# Nanobody variants against a ferritin/DPS domain protein

The target is a ferritin/DPS domain-containing protein from Eubacteriales.

Target sequence: MTFEEKIKALNDLAIAWYSTSQADAIHEAIFRGQGLGKFADHCKEEAEEELEEAKKCTARVIALGGKPEYGFIPQEIHNDPKELLERWYKEFTEGGIASMNQLACSLADDAITRKMVEEFVAGEEGHCAWVAKHLAIIEKLGYDNYLLEMMDI

Starting nanobody, numbered sequentially along the chain: DVQLVESGGGLVQPGGSLRLSCAASGFTFNRGNMGWFRQAPGKEREFIGTISYYSKSEWYAVSEKGRFTISRDNSKNTLYLQMNSLRPEDTAVYYCARSSSYFFPYYFEYWGQGTLVTVSS

Modelled complex:
């Protein structure tokens, strides 16, 4: 990748994950207000992880001598845990994680940026496994029983 | 529904120029990353470049740097590809694409039908 391409990719990731961090903080508040504290706790953890990942991307832009960018990717806010799980699963499995793997492959000449992106790929696969497990549990128990298990009132 | 419709393809002589257009509908045009791809006969689809929704920053594949320019007109919901100094190896079907991913800005979920560009030798 050229210098300009690398800076753009890192800024695009940073802006995406600053945006999803905000959305997941909102999801935490929504689901905690519904009494689904265990699901809300996961949204909190995701919001925090996404913010730290976004910051790592911005810090790398600066370390490479690039200009950090400001922006926002519009987010859908979900009031239903199953809808959110299904949207996440679609994103992860229908090309999203593969696109991050391709980004890592294009960074062959920058070991530090490549390692950082490879760690993001590993994190996304872990989250995908978590989502897949929860969707499977919904299938097995039924959604009402799943929601009972997610309560923390 | 999201729709992307490419136009402006056709026959051009080597060294010539073409401007491709992508009319977009069914989403807020200024909120998604847009990109151009091409597929030559018997080859895999090739990334040409992308334009970010949050700035006028442009990104091009190394092989096309300096010959191709991506731009957008938000008032017309239209993405453009200006191609200059065309070569026979630029003969391909050109596709417009849009990312609607929340997490993966380079995952292009929506595609147009393509427009054929032929550069005759």
């Amino acid at each position: 990748m050229t210098f300009e391409e690398k800076i753009k990719a890192l800024n695009d990731l940073a802006i995406a994950w600053y945006s999803t961090s905000q959305a997941d903080a909102i999801h935490e508040a929504i689901f905690r207000g519904q009494g689904l504290g265990k699901f809300a706790d996961h949204c909190k953890e995701e919001a925090e992880e996404e913010l730290e990942e976004a910051k790592k991307c911005t810090a790398r832009v600066i370390a490479l001598g690039g200009k950090p960018e400001y922006g926002f990717i519009p987010q859908e806010i979900h009031n239903d845990p199953k809808e959110l799980l299904e949207r996440w699963y679609k994103e992860f499995t229908e090309g999203g994680i593969a696109s991050m793997n391709q980004l890592a492959c294009s960074l062959a000449d920058d070991a530090i940026t490549r390692k950082m992106v490879e760690e993001f790929v590993a994190g996304e696969e872990g989250h995908c496994a978590w989502v897949a497990k929860h969707l499977a549990i919904i299938e097995k128990l039924g959604y009402d029983n799943y929601l009972l298990e997610m309560m923390d009132i | 529904d999201v729709q992307l419709v490419e136009s402006g393809g056709g026959l051009v002589q080597p060294g010539g120029s073409l401007r491709l257009s992508c009319a977009a509908s069914g989403f807020t045009f200024n909120r998604g990353n847009m990109g151009w791809f091409r597929q030559a006969p018997g080859k895999e689809r090739e990334f040409i470049g992308t334009i970010s929704y949050y700035s006028k920053s442009e990104w091009y594949a190394v092989s096309e740097k300096g010959r191709f320019t991506i731009s957008r007109d938000n008032s017309k919901n239209t993405l453009y590809l200006q191609m200059n100094s065309l070569r026979p190896e630029d003969t391909a079907v050109y596709y417009c694409a849009r990312s609607s991913s929340y997490f993966f800005p380079y995952y292009f979920e929506y595609w147009g039908q393509g427009t054929l560009v032929t550069v005759s030798s």

Every structure and every effect on binding described here is computed, not measured.

## 1. Tyr107 to His

The binder's CDR3 residue Tyr107 lies against target Glu94, Gly95 and Gly96 and hydrogen-bonds to the Glu94 backbone. Which is predicted to bind more tightly, a histidine variant or the starting design?

The starting design, which remains the template, the best design so far and the basis of the next variant. The variant cannot be placed reliably on the target; histidine may be too short to replace tyrosine's contacts.

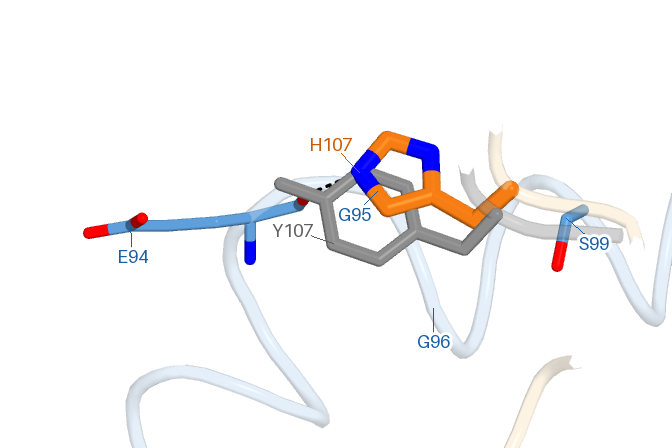
Tyr107 to His near target Glu94, Gly95 and Gly96, with the old side chain gray, the new one orange and target residues blue. These views use one predicted model apiece and draw its polar contacts as dashes; the text goes by what most predictions agree on, which may be fewer bonds.

## 2. Tyr54 to Ile

In CDR2, Tyr54 hydrogen-bonds to target Asp12 and also touches Ile15 and Glu69. Is isoleucine a neutral substitution for predicted binding?

No, it is detrimental, and no dependable pose emerges. Isoleucine is hydrophobic but lacks the ring and hydroxyl that probably suit this partly acidic patch.

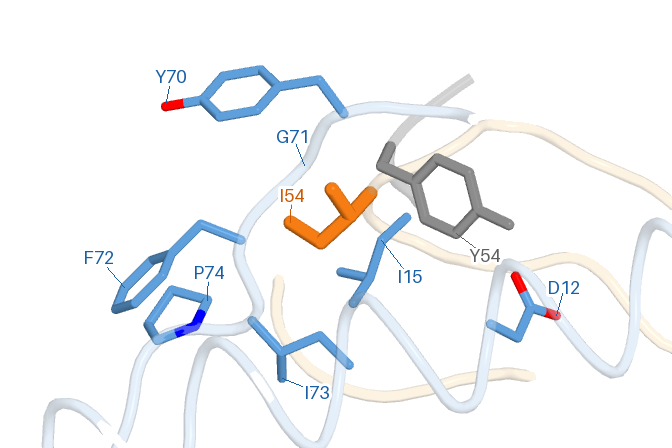
Tyr54 to Ile near target Asp12, Ile15 and Ile73.

## 3. Ser55 to Asn and Ser100 to Lys

Ser55 in CDR2 grazes target Glu69, while the backbone of Ser100 in CDR3 hydrogen-bonds to target Arg87. Are asparagine and lysine here bad news for predicted binding?

Yes, and the template stays. The pose is uncertain. Lysine might be repelled by Arg87, but neither substitution can be blamed alone.

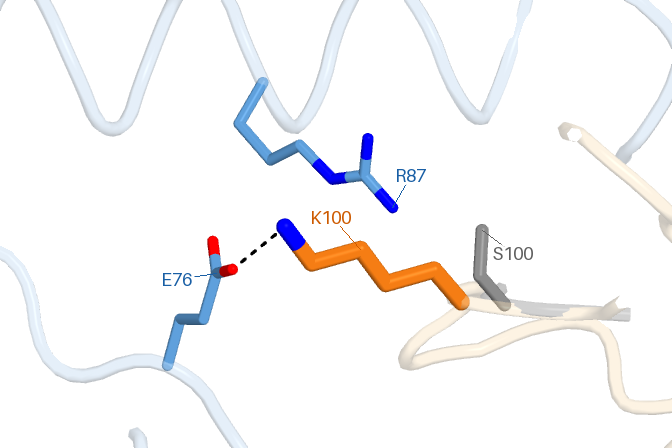
Ser100 to Lys near target Glu76 and Arg87.

## 4. Thr50 to Glu

Thr50 in CDR2 only brushes target Lys8. Does the glutamate variant or the template have the tighter modelled binding?

The template does. Glutamate might seem a natural partner for lysine, but no trustworthy pose results, so the contacts leave the loss unexplained.

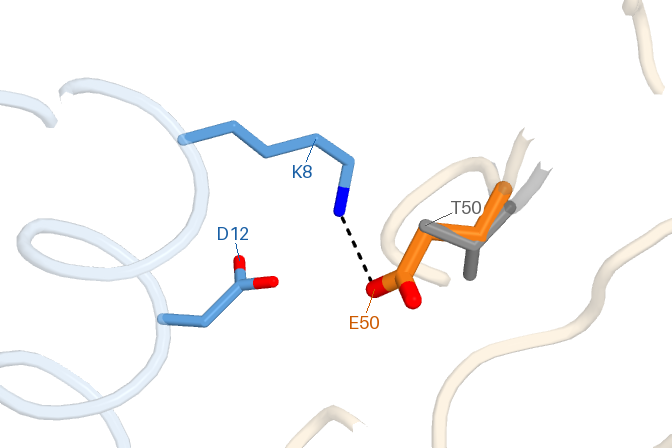
Thr50 to Glu near target Lys8 and Asp12.

## 5. Phe103 to Arg

Phe103 in CDR3 rests against target Thr20, Trp88 and Glu91, and its backbone hydrogen-bonds to Trp17 and Glu91. Is arginine expected to leave binding unchanged?

No, it is predicted to help, and this variant becomes the template. Arg103 keeps the Trp17 bond, touches target Thr20 and Phe92, and forms salt bridges with Glu50 and Glu124 on the target's helices. Pairing with these acids probably outweighs the lost hydrogen bonds, including those of binder Trp59 and Ser100.

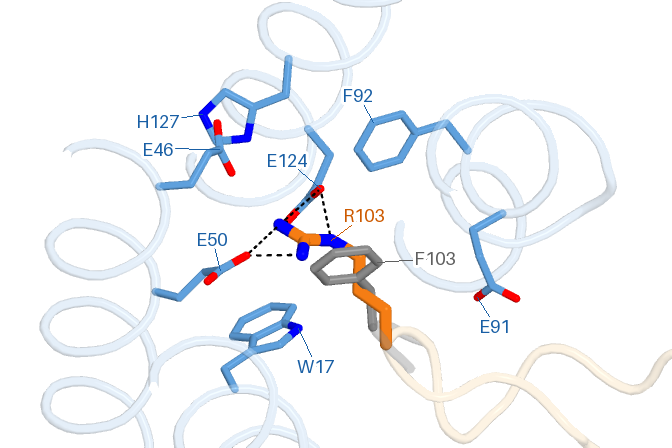
Phe103 to Arg near target Trp17, Glu46, Glu50 and Glu124.

## 6. Tyr53 to Trp and Tyr102 to Gly

Tyr53 in CDR2 lies along target Phe72, Ile73 and Pro74, hydrogen-bonding to the backbone there. Tyr102 in CDR3 touches target Thr20, Gln75, Arg87 and Glu91. Is replacing them with tryptophan and glycine bad news for computed binding?

No, it is good news, and both join the template. Trp53 makes no lasting target contact, and Gly102 keeps only a backbone hydrogen bond to Gln75. However, binder Arg103 and Glu109 gain salt bridges to target Asp24 and Arg87, respectively. Glycine may let CDR3 settle differently, though the two substitutions' effects cannot be separated.

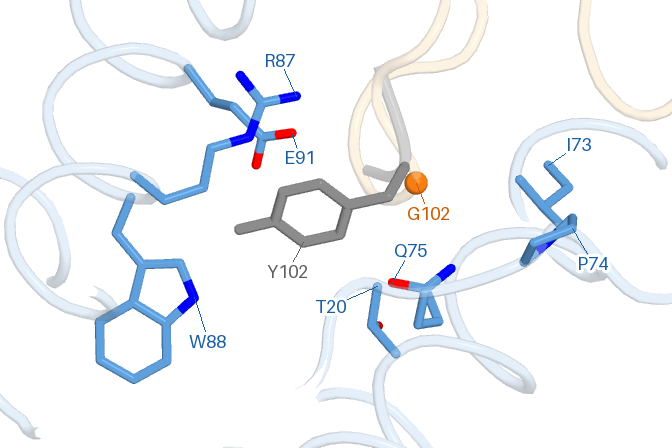
Tyr102 to Gly near target Thr20, Gln75, Arg87 and Glu91.

## 7. Arg31 to Trp and Ser55 to Lys

Arg31 in CDR1 leans on target Pro74, and binder Ser55 skims target Glu69. Which is predicted to bind more tightly, this double variant or the template?

Neither; they look equivalent, so the template stays. Trp31 still meets Pro74, Lys55 finds no stable partner, and binder Arg103 loses its bridge to target Glu124. Both substituted positions seem peripheral.

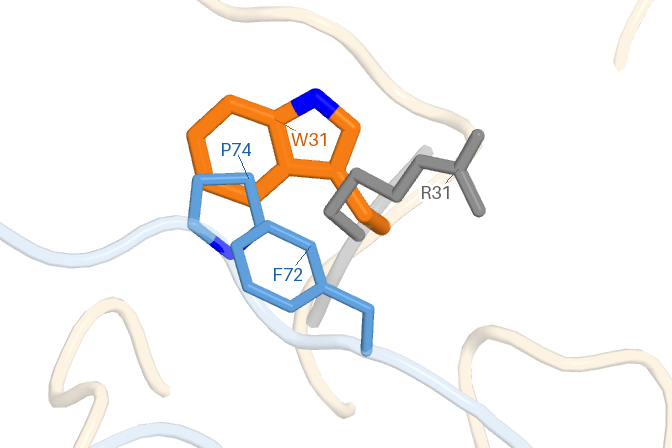
Arg31 to Trp near target Phe72 and Pro74.

## 8. Tyr106 to Glu

Tyr106 in CDR3 sits against target Ala9 and Asp12 and hydrogen-bonds to Lys8 and Asp12. Is glutamate neutral for modelled binding?

No, it is severely detrimental, and the binder has no reliable placement. Losing the ring and bringing a negative charge near Asp12 are both plausible causes.

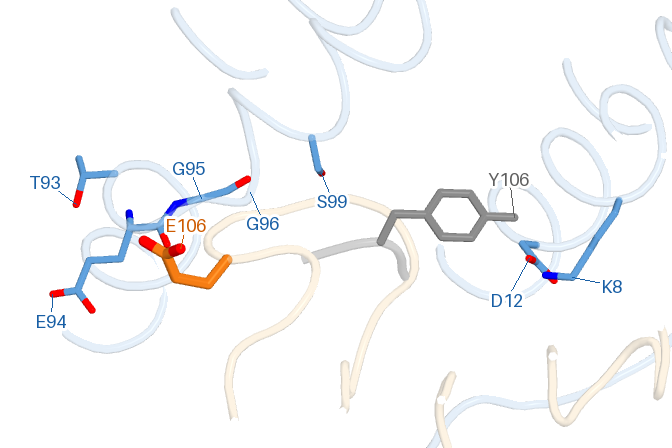
Tyr106 to Glu, overlaid on the template's pose, with target Lys8, Asp12 and Gly95.

## 9. Glu58 to Ala and Gly102 to Tyr

Glu58 in CDR2 has marginal contact with target Lys8, and the backbone of binder Gly102 hydrogen-bonds to target Gln75. Does introducing alanine and restoring tyrosine hurt predicted binding?

Yes, so neither is kept. Ala58 grazes target Glu5, while Tyr102 keeps the backbone bond and rests against target Gln75 and Arg87. Binder Arg103 trades target Asp24 for Glu46, and binder Tyr54 and Ser57 lose packing contacts. Bulk at 102 may shift the fit, but the alanine could also be responsible.

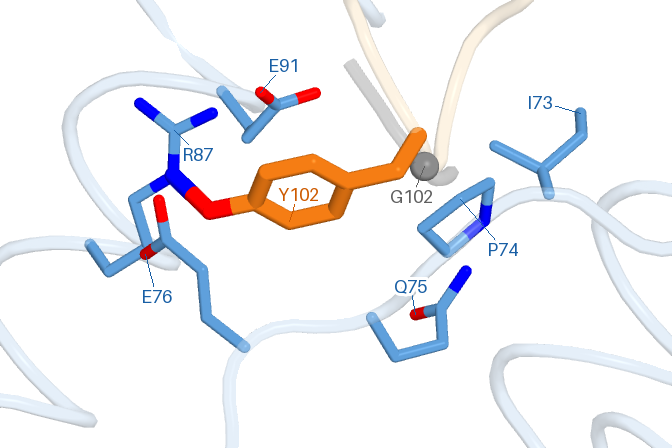
Gly102 to Tyr near target Gln75, Arg87 and Glu91.

## 10. Tyr54 to Ser

Binder Tyr54 hydrogen-bonds to the side chain and backbone of target Asp12 and touches Ile15 and Glu69. Between the serine variant and the template, which has the stronger computed binding?

The template. Ser54 merely brushes target Phe72. As isoleucine also falls short, the site seems to need tyrosine's combination of ring, reach and hydroxyl.

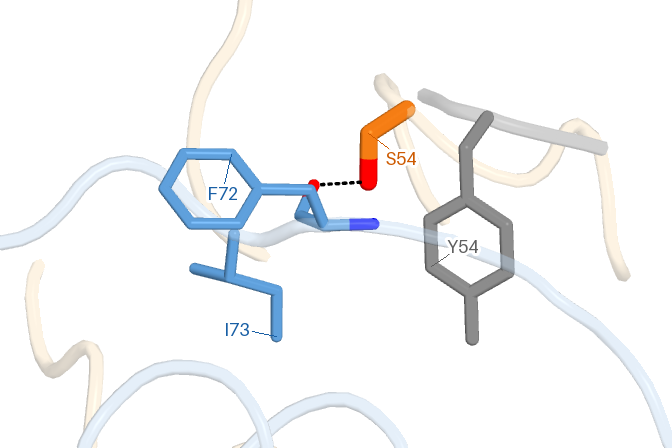
Tyr54 to Ser near target Phe72 and Ile73, with the template overlaid on the variant's pose.

## 11. Arg31 to Tyr

Binder Arg31 contacts target Pro74. Is tyrosine neutral as far as predicted binding goes?

Yes, and the template is unchanged. Tyr31 touches Pro74 just as arginine and tryptophan do, suggesting that various large side chains can supply this contact.

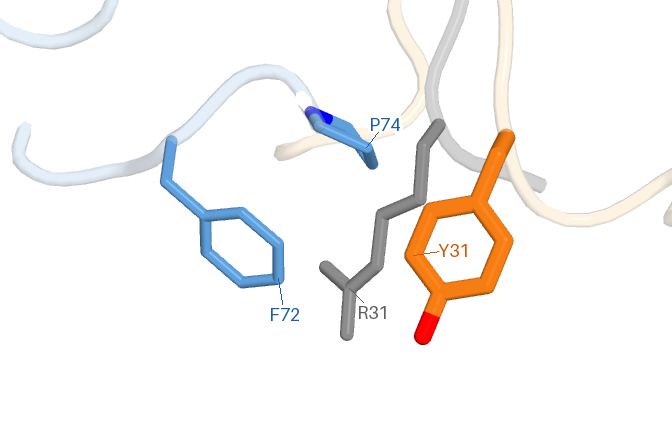
Arg31 to Tyr near target Phe72 and Pro74.

## 12. Phe104 to Gln

Phe104 in CDR3 nestles among target Glu91, Phe92, Gly96, Met100 and Glu124. Is glutamine bad news for modelled binding?

Yes, very bad, and no convincing pose is found. A polar amide is probably a poor replacement for an aromatic ring beside the hydrophobic Phe92 and Met100.

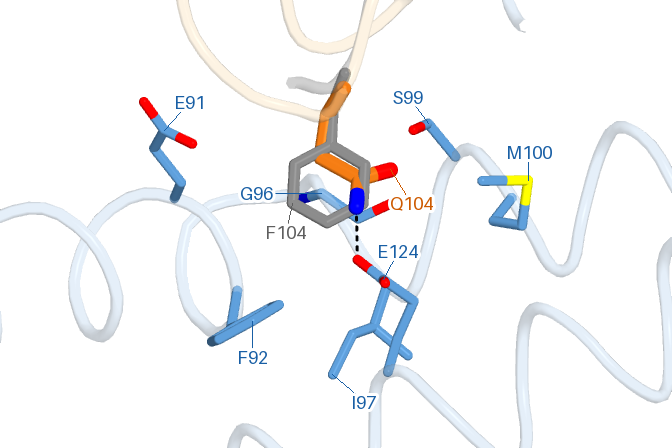
Phe104 to Gln near target Phe92, Gly96, Ile97 and Met100.

## 13. Ser101 to Gly

Ser101 in CDR3 hydrogen-bonds to target Glu91. Which is expected to bind more tightly, the glycine variant or the template?

The variant, which becomes the template. Gly101 takes over from Gly102 in bonding to target Gln75 through its backbone. Binder Arg103 bridges to target Glu46 instead of Asp24 and regains its backbone bond to Glu91. Binder Phe104 reaches target Ile97, although Tyr107 loses its bond to target Glu94. Added flexibility may help the loop seat its large side chains.

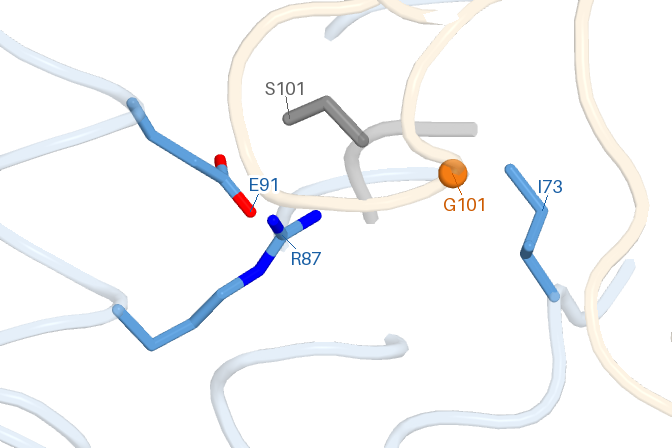
Ser101 to Gly near target Ile73, Arg87 and Glu91.

## 14. Ser52 to Val

Ser52 in CDR2 hydrogen-bonds to target Lys8 and Asp12. Is valine a neutral change for predicted binding?

No, it is strongly detrimental. Val52 makes only faint contact with those residues, and binder Asn33 also loses its bond to Asp12. A branched side chain without a hydroxyl probably disrupts this polar network.

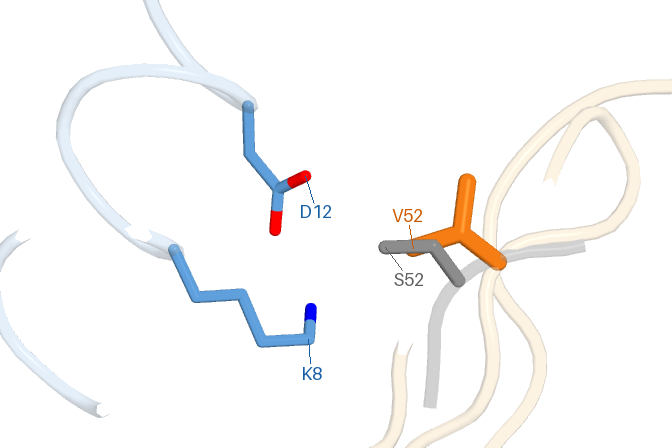
Ser52 to Val near target Lys8 and Asp12.

## 15. Tyr106 to Glu alongside Gly101

In the current template, Tyr106 touches target Ala9 and hydrogen-bonds to Asp12. Is glutamate bad news for computed binding in this setting?

Yes, the loss is again large, and the template stands. The pose is unresolved, but the repeat suggests that the added loop flexibility cannot make up for exchanging this ring for an acid.

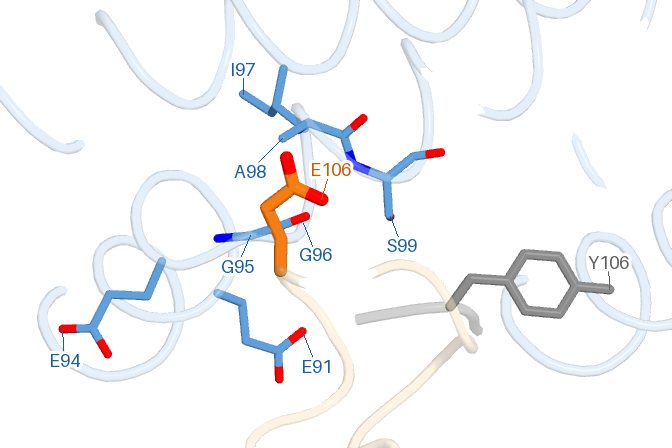
Tyr106 to Glu, overlaid on the template's pose, with target Glu94, Gly95 and Gly96.

## The overall ranking

The best design is variant 13, carrying Tyr53 to Trp, Ser101 to Gly, Tyr102 to Gly and Phe103 to Arg. It is predicted to bind far better than the start, with moderate confidence in the modelled interface.

Final sequence: DVQLVESGGGLVQPGGSLRLSCAASGFTFNRGNMGWFRQAPGKEREFIGTISWYSKSEWYAVSEKGRFTISRDNSKNTLYLQMNSLRPEDTAVYYCARSSGGRFPYYFEYWGQGTLVTVSS

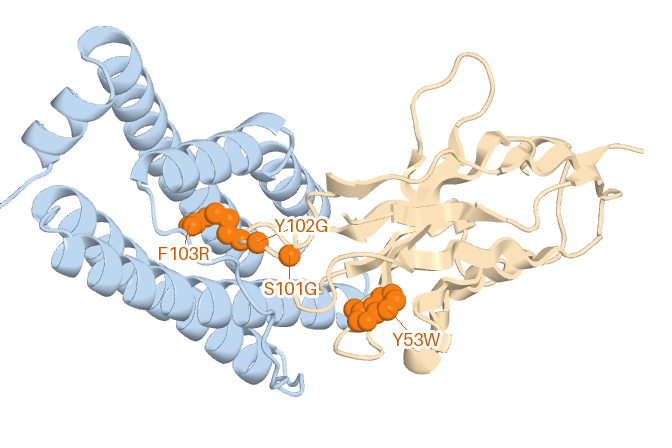
The final complex, with the target pale blue, the binder pale orange and side chains that differ from the start as orange spheres.

## What does this target want from a binder?

In CDR3, the predictions favor arginine at 103 to reach target Glu46, Glu50 and Glu124, and phenylalanine at 104 against target Phe92, Ile97 and Met100. They favor tyrosine at 106 beside target Asp12 and at 107 over target Gly95 and Gly96. Glycine suits position 101 and perhaps 102, where the evidence comes only from paired substitutions.

In CDR2, they favor a small hydrogen-bonding side chain at 52, facing target Lys8 and Asp12, and tyrosine at 54. Position 31 in CDR1 is tolerant.

The predictions argue most strongly against an acid at binder position 106, a polar amide at 104 and valine at 52. They also disfavor glutamate at 50 and smaller replacements for Tyr54 or Tyr107.